# Nanobody mutants against a cyanobacterial thioesterase superfamily protein

Target, a thioesterase superfamily protein from Cyanobacteriota (possibly one domain of it): MSAIVYSEDREVQPQHCDVQNHLNNVVYVQWIQEIAIAAYRSKGYTREFDEKNQIIWFVRRHEVDYLAPAFVGDMIRLTTWVERGTLSTFFRQVEFMRVSDQKMMCRSLTEWCYFDANRNRPTKIPNEIKDVFLPDD

Starting nanobody, numbered sequentially along the chain: QVQLVETGGGLVQAGGSLRLSCATSGFTSRISTMGWYRQAPGKERELVASINFDGITDYADSVKGRFTISRDNAKNTISLEMNSLKPDDTAVYYCNITPLGSGGKQNWGQGTQVTVSS

Co-folded model of the target and the binder:
């Protein structure tokens, strides 16, 4: 079973840029979280569904490589998938590619921990969720 | 070993058509994006058309409405249909593949010459 791959295109706007007119490194991190959530939601795990089922995800760590500057007007394709997992953690990749020349602007790996709110600690990701997002091995 | 082999180049009169093909082999990773680039003498290589893993296509403004990229997963090929060719389309055309999760590593073919005479 192949991993789910999800993508969105976003245009760099002036409000996304720093004083050097480059896409702000903090905005990259914001978009990393947003596309991860969008990918998750695309499979029916809505906010309402998670609340009813007491599903909580916690980001423990972002690793981000800033590879090239992006400028106002650049169209950036964000692509995301879960690369691997442990019992309690998905390791999710995000790649940022400029559409006009296919240049990689940024890549990241984010640790998303499945969390037991009653015990206030990470817990096993249900097999149903693993089967949707992880490749067979 | 990854291999990309372009075919279909040649000499054509302005207003004519050509179809380029790229045979791909040796990939063990999922492919993020496939595309065609071109490079004219004295110019930088430029993206002409791309098709990503879910079939979304993108085109350079200079070729929109005239060129069509497509792929055939059964034959492991990508194609570029080029219509209404102009002398400005004269270039070496290169097939390109970027594997998913590669950090943007591009894999290139040898190129095929397209020459459009007036």
């Amino acid at each position: 079973m192949s991993a789910i791959v999800y993508s969105e295109d976003r245009e760099v706007q002036p409000q996304h840029c720093d004083v050097q007119n480059h896409l702000n490194n903090v905005v990259y991190v914001q978009w990393i979280q947003e596309i991860a959530i969008a990918a998750y939601r695309s499979k029916g795990y809505t906010r309402e569904f998670d609340e009813k089922n007491q599903i909580i995800w916690f980001v423990r760590r972002h690793e981000v490589d800033y590879l090239a500057p992006a400028f106002v007007g650049d169209m950036i394709r964000l692509t995301t998938w879960v690369e691997r997992g442990t019992l309690s953690t998905f390791f999710r990749q995000v790649e940022f590619m400029r559409v006009s020349d296919q240049k990689m602007m940024c890549r990241s790996l984010t640790e998303w921990c499945y969390f037991d709110a009653n015990r206030n600690r990470p817990t096993k990701i249900p097999n149903e969720i693993k089967d949707v997002f992880l490749p067979d091995d | 070993q990854v291999q990309l082999v372009e075919t279909g180049g040649g000499l054509v009169q302005a207003g004519g058509s050509l179809r380029l093909s790229c045979a791909t082999s040796g990939f063990t990773s999922r492919i993020s994006t496939m595309g065609w680039y071109r490079q004219a003498p004295g110019k930088e290589r430029e993206l002409v058309a791309s098709i990503n893993f879910d079939g979304i296509t993108d085109y350079a403004d200079s070729v929109k409405g005239r060129f069509t990229i497509s792929r055939d997963n059964a034959k492991n090929t990508i194609s570029l249909e080029m219509n209404s060719l102009k002398p400005d389309d004269t270039a070496v055309y290169y097939c390109n593949i970027t594997p998913l999760g590669s950090g943007g590593k591009q894999n290139w073919g040898q190129g095929t010459q397209v020459t459009v005479s007036s």

All structures and changes in binding described here were computed, and none was checked by experiment.

1. The nanobody mutant p.Ser32Leu/p.Asp58Tyr/p.Thr98Gln came out far ahead of the start in the prediction and became the best design so far. In CDR2, Tyr58 gave up the aspartate's salt bridge to target Arg77 and lay against target Val99 and Ser100. Positions 32 (CDR1) and 98 (CDR3) had lacked stable contacts; now Leu32 grazed target Thr79 and Glu95, and Gln98 hydrogen-bonded to target Gln102. No single mutation could be credited.

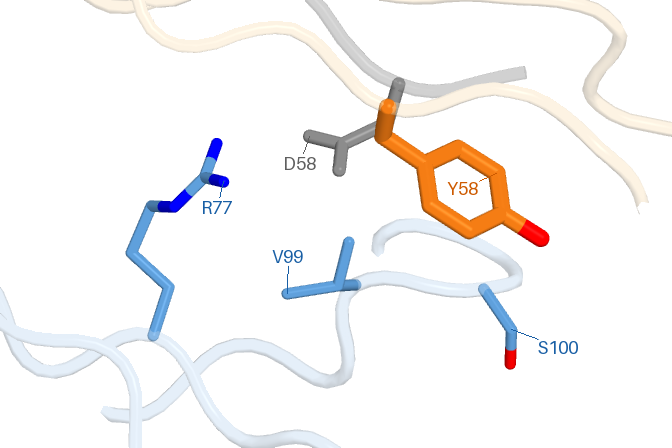
p.Asp58Tyr with target Arg77, Val99 and Ser100, showing the old side chain in gray, the new in orange and target residues in blue. The close-ups each come from a single predicted structure, whose polar contacts are dashed; the text follows the consensus of the predictions, so the two can differ.

2. p.Gly101Tyr fell far behind the best design so far in the prediction. This CDR3 glycine had sat at the edge of target Trp81 and Glu95, and the mutant could not be placed reliably. The loop may need glycine's small size or backbone freedom here.

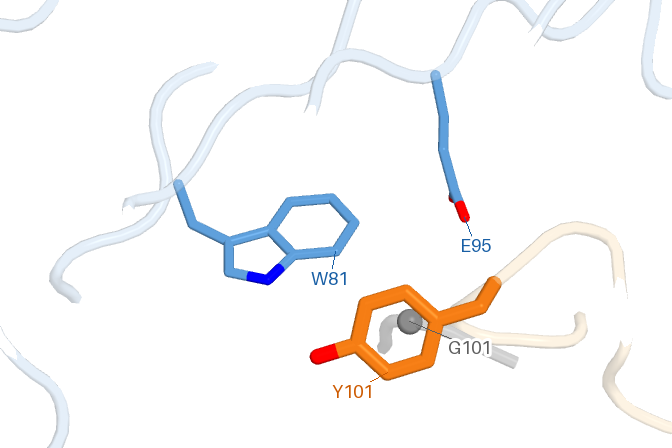
p.Gly101Tyr laid onto the earlier pose, with target Trp81 and Glu95.

3. The prediction put p.Tyr58Phe behind. The ring still rested on target Val99 and Ser100, so the contacts did not explain the loss. The missing hydroxyl may have suited this partly polar loop.

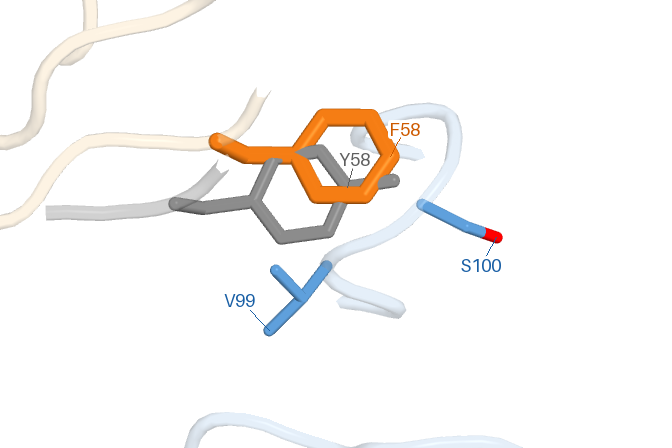
p.Tyr58Phe with target Val99 and Ser100.

4. p.Asp54Glu/p.Ile56Phe/p.Tyr58Phe came out far behind, with no dependable predicted pose. In CDR2, Asp54 had only brushed target Ser7, and Ile56 target Arg77. Phe58 alone had cost less, suggesting that one or both of the other, larger side chains added to the loss.

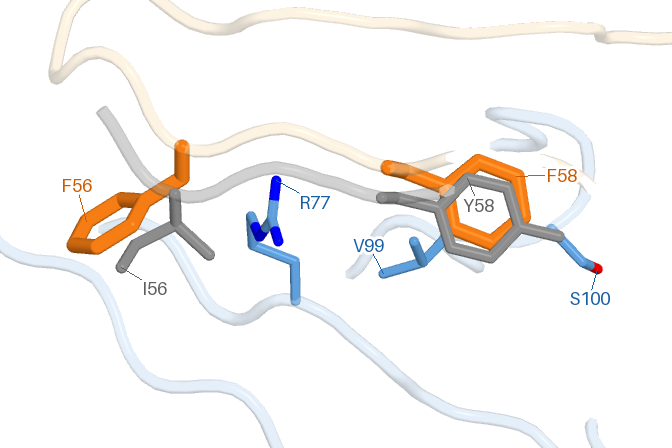
p.Tyr58Phe and p.Ile56Phe with target Arg77, Val99 and Ser100.

5. p.Leu32Ala/p.Ser50Ile/p.Tyr58Thr also trailed far behind in the prediction, and its placement was uncertain. It removed the ring that covered target Val99 and Ser100, shortened Leu32, and put a branched hydrophobic group where CDR2's Ser50 had skimmed target Gln102. These effects could not be separated.

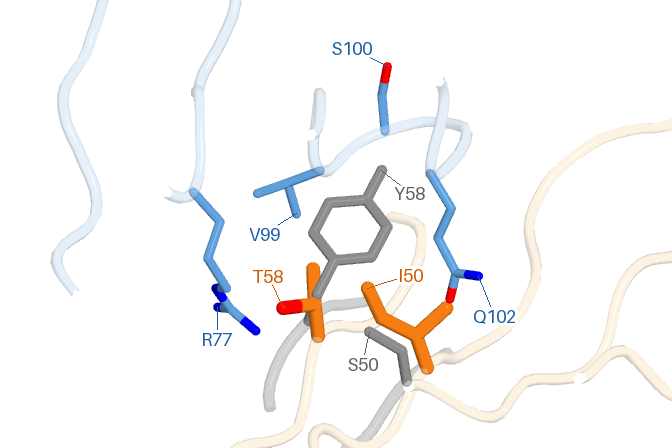
p.Tyr58Thr and p.Ser50Ile with target Arg77, Val99, Ser100 and Gln102.

6. With p.Gln106Glu, the nanobody dropped far behind in the prediction and had no trustworthy pose. Gln106 in CDR3 had made only slight contact with target Gln102. A negative charge may be unwelcome near the loop that also carries target Asp101.

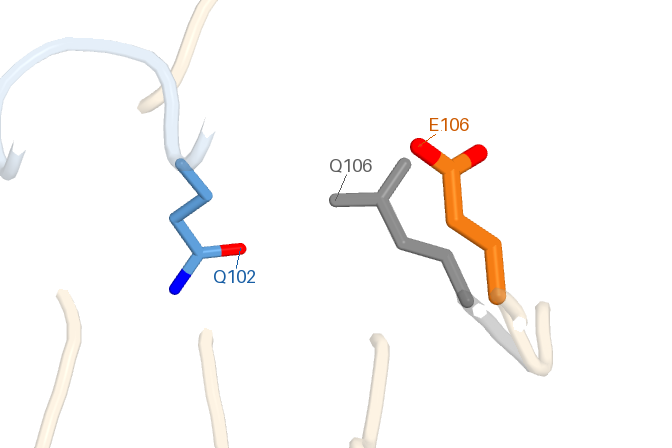
p.Gln106Glu laid onto the earlier pose, with target Gln102.

7. p.Asp54Gln landed far behind in the prediction, without a reliable docking position. The aspartate's faint contact with target Ser7 did not account for so large a loss. Its short, charged side chain might instead help shape the CDR2 turn.

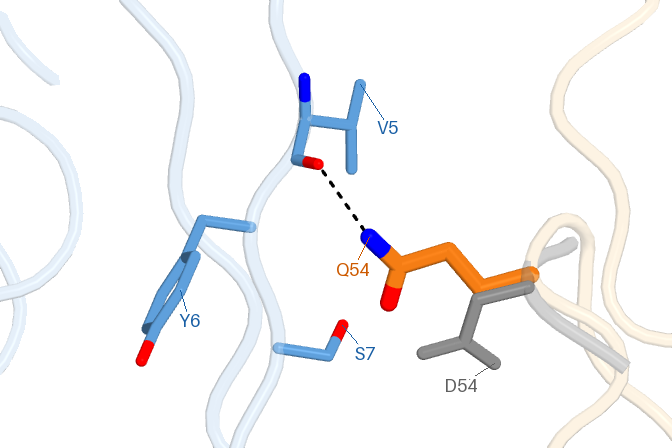
p.Asp54Gln with target Val5, Tyr6 and Ser7.

8. The prediction placed p.Gln98Asn far behind and yielded no convincing complex. Gln98 had hydrogen-bonded to target Gln102. Asparagine has the same amide on a side chain one carbon shorter, so reach probably mattered.

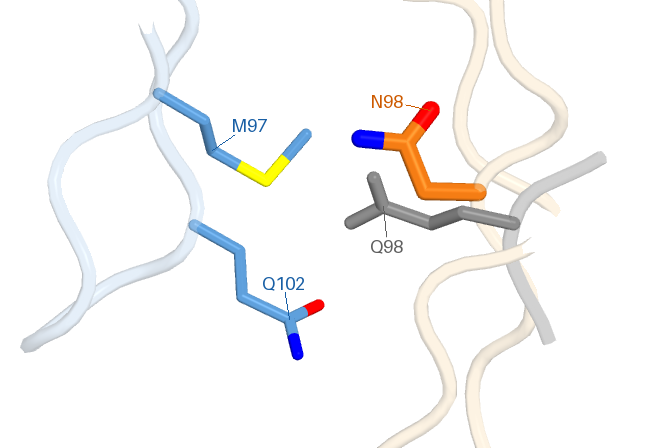
p.Gln98Asn with target Met97 and Gln102.

9. p.Tyr58Trp came out ahead in the prediction and became the best design so far. Its partners remained target Val99 and Ser100. The broader indole may cover them better while keeping a polar group, which would fit the predicted order of tryptophan, then tyrosine, then phenylalanine.

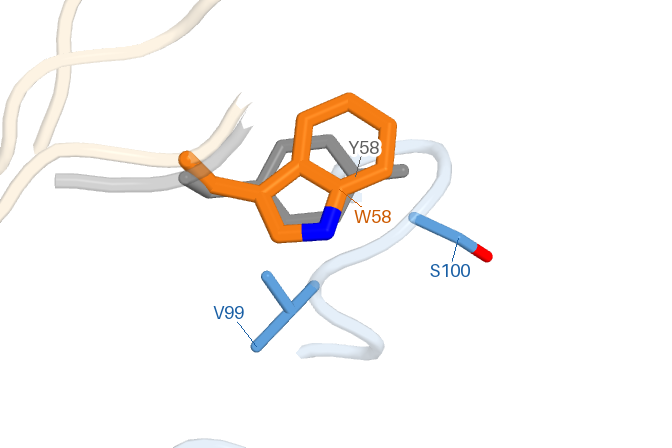
p.Tyr58Trp with target Val99 and Ser100.

10. p.Arg30His/p.Asp54Tyr/p.Ile56Thr was far behind the Trp58 design in the prediction, its pose unresolved. Arg30 in CDR1 had hydrogen-bonded to the backbone of target Ala3, while Asp54 and Ile56 had lightly touched target Ser7 and Arg77. Losing the arginine's reach or replacing Asp54 could have contributed, but neither was isolated here.

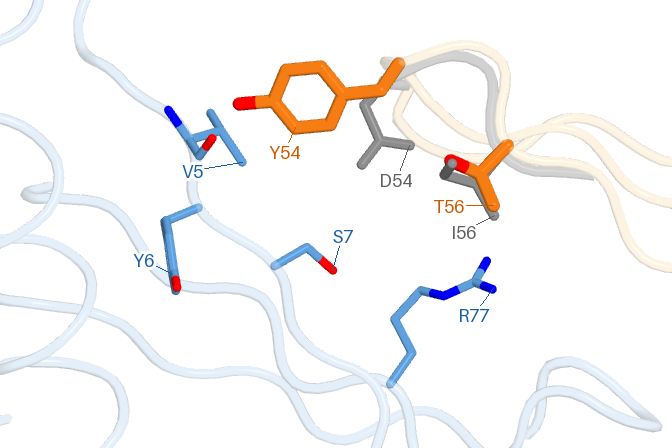
p.Asp54Tyr and p.Ile56Thr laid onto the earlier pose, with target Val5, Tyr6, Ser7 and Arg77.

11. p.Phe53Tyr finished behind in the prediction. The CDR2 phenylalanine had packed against target Val5 and Ser7; tyrosine kept the first contact and hydrogen-bonded to Ser7. Nanobody Leu100 gained packing on target Thr79, but Leu32 lost it, and the hydrogen bonds from Thr33 to target Gln102 and from the Gly103 backbone to target Glu95 disappeared. The new bond apparently did not repay this rearrangement.

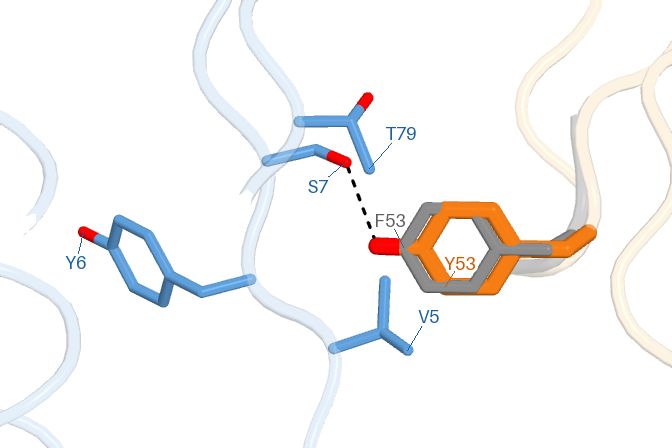
p.Phe53Tyr with target Val5, Tyr6, Ser7 and Thr79.

12. p.Asp54Gly/p.Ser102Glu/p.Gly103Leu came out far behind in the prediction and could not be positioned with confidence. In CDR3, Ser102 had grazed target Glu95 and Arg107, and the Gly103 backbone had hydrogen-bonded to Glu95. Charge repulsion from Glu95, crowding by leucine and the loss of nanobody Asp54 were all possible causes.

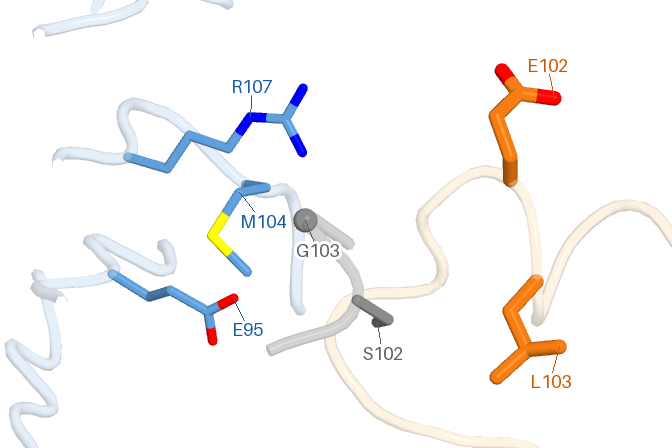
p.Gly103Leu and p.Ser102Glu laid onto the earlier pose, with target Glu95, Met104 and Arg107.

13. The prediction left p.Asn52Arg far behind, with no settled pose. Asn52 in CDR2 had lain against target Arg77, so the mutation probably brought two positive charges together.

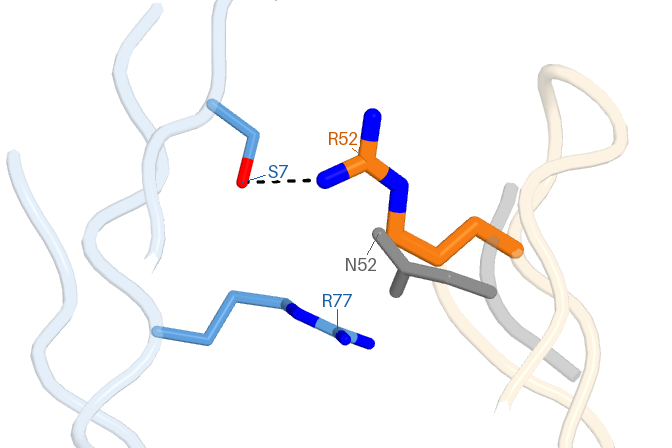
p.Asn52Arg with target Ser7 and Arg77.

14. p.Asn52Phe moved ahead in the prediction and was carried forward as the best design so far. The ring kept the contact with target Arg77 and also reached target Met97, although framework Tyr37 lost its packing and hydrogen bond with target Gln102. An uncharged aromatic face plausibly suits both the flat end of an arginine and a hydrophobic methionine.

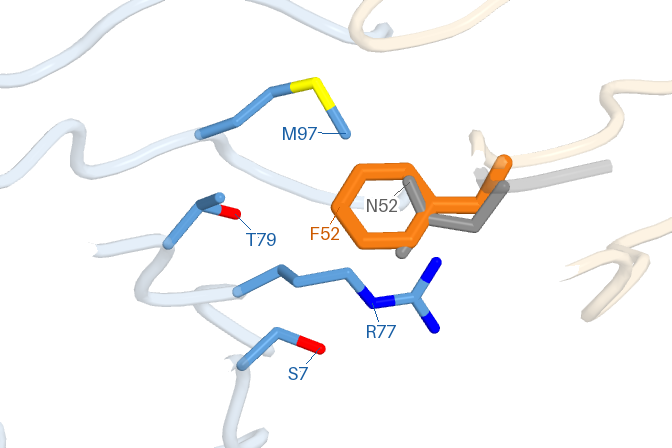
p.Asn52Phe with target Ser7, Arg77, Thr79 and Met97.

15. p.Gly104Asn came out far behind the Phe52 design in the prediction. Where the CDR3 glycine had hardly met target Met104, asparagine packed against it and hydrogen-bonded to its backbone, and nanobody Tyr37 regained its bond to target Gln102. However, three hydrogen bonds were lost: Thr33 to target Gln102, Gln98 to that residue's backbone, and the Ser102 backbone to target Glu95. The added side chain may have shifted CDR3.

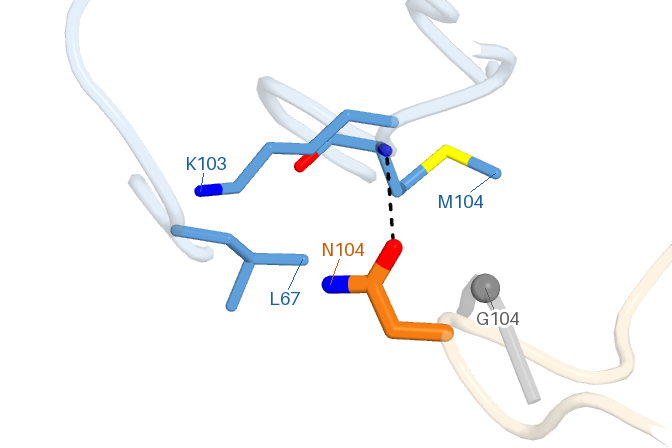
p.Gly104Asn with target Leu67, Lys103 and Met104.

16. For p.Leu32Ala/p.Gly35Phe/p.Ile56Ala, the predicted result was far behind. Ala32 lost the leucine's packing on target Thr79, while Ala56, like isoleucine, just brushed target Arg77. Phe35 in CDR1 pressed against target Gln102, which glycine had scarcely touched, but nanobody Thr33 lost its packing and hydrogen bond there, and Phe52 left target Met97. Crowding by Phe35 was a plausible cause, though it was not tested alone.

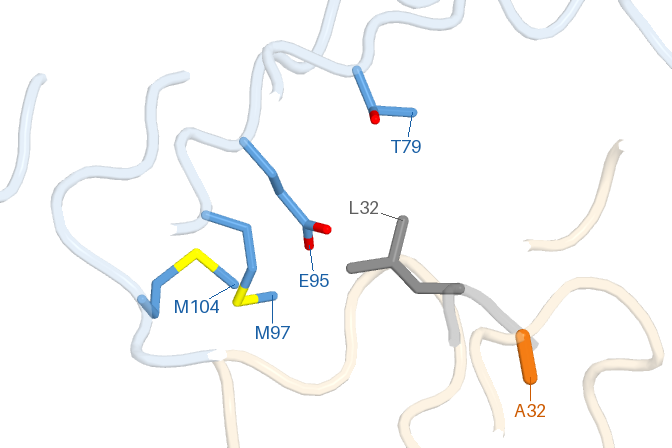
p.Leu32Ala with target Thr79, Glu95, Met97 and Met104.

17. p.Met34Ser came out about level in the prediction and was not kept. Both side chains left this CDR1 position in only marginal contact with target Gln102. Residue 34 usually points into a nanobody's core, which may explain the small effect at the interface.

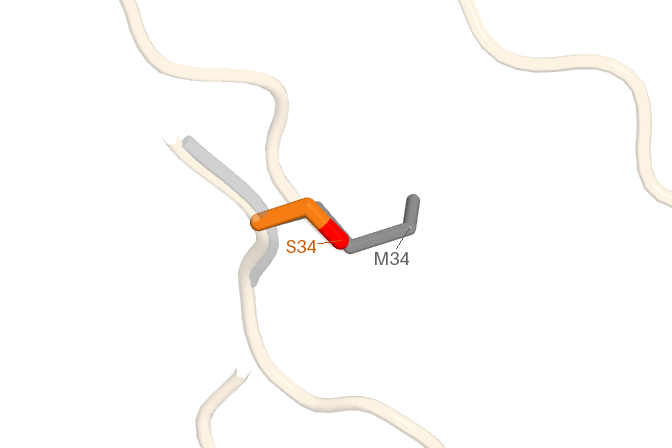
p.Met34Ser, with no target residue close enough to be drawn.

18. The prediction had p.Ile56Val roughly even with the best design so far, which stayed in place. Valine, like isoleucine, only skimmed target Arg77, and nanobody Tyr37 recovered a hydrogen bond to target Gln102. The deleted methyl group seemed to contribute little.

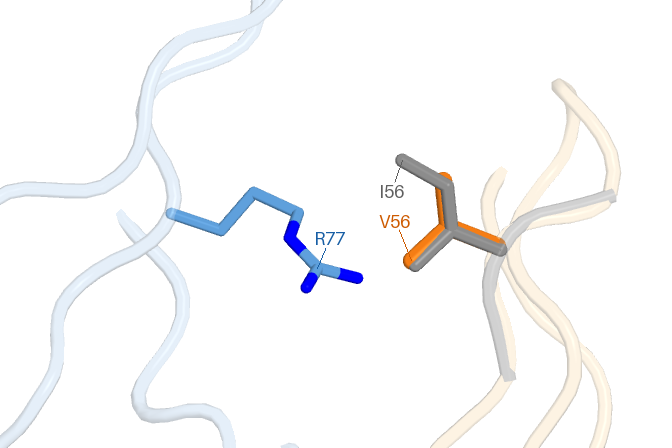
p.Ile56Val with target Arg77.

The best design overall was mutant 14, p.Ser32Leu/p.Asn52Phe/p.Asp58Trp/p.Thr98Gln relative to the start. It came out far ahead of the starting nanobody in the prediction, with a confidently modelled interface.

Final sequence: QVQLVETGGGLVQAGGSLRLSCATSGFTSRILTMGWYRQAPGKERELVASIFFDGITWYADSVKGRFTISRDNAKNTISLEMNSLKPDDTAVYYCNIQPLGSGGKQNWGQGTQVTVSS

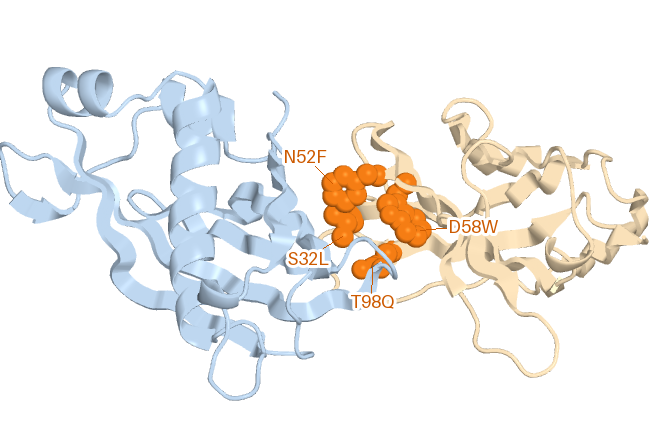
The whole final complex, with the target in pale blue, the nanobody in pale orange and side chains that differ from the start as orange spheres.

Against this target, the predictions favored aromatic side chains in CDR2: tryptophan at 58 over target Val99 and Ser100, phenylalanine at 52 against target Arg77 and Met97, and phenylalanine at 53 beside target Val5. Aliphatic packing came from nanobody Leu32 on target Thr79, Leu100 on target Val5 and Trp81, and framework Leu47 on target Asp101 and Gln102.

The favored polar contacts centered on two spots. At the target's Asp101 and Gln102, the nanobody supplied hydrogen bonds from Tyr37, Thr33 and Gln98, the last apparently needing its full length. At target Glu95, the bonds came from the backbone of nanobody Gly101, Ser102 and Gly103, in a loop that did best with small residues.

The predictions argued against arginine at nanobody position 52, glutamate at 106, enlarging Gly101 or Gly104, and replacing Asp54, while modest reductions in size at 34 and 56 were tolerated. A new hydrogen bond did not help when it came at the expense of the existing ones to target Glu95 and Gln102.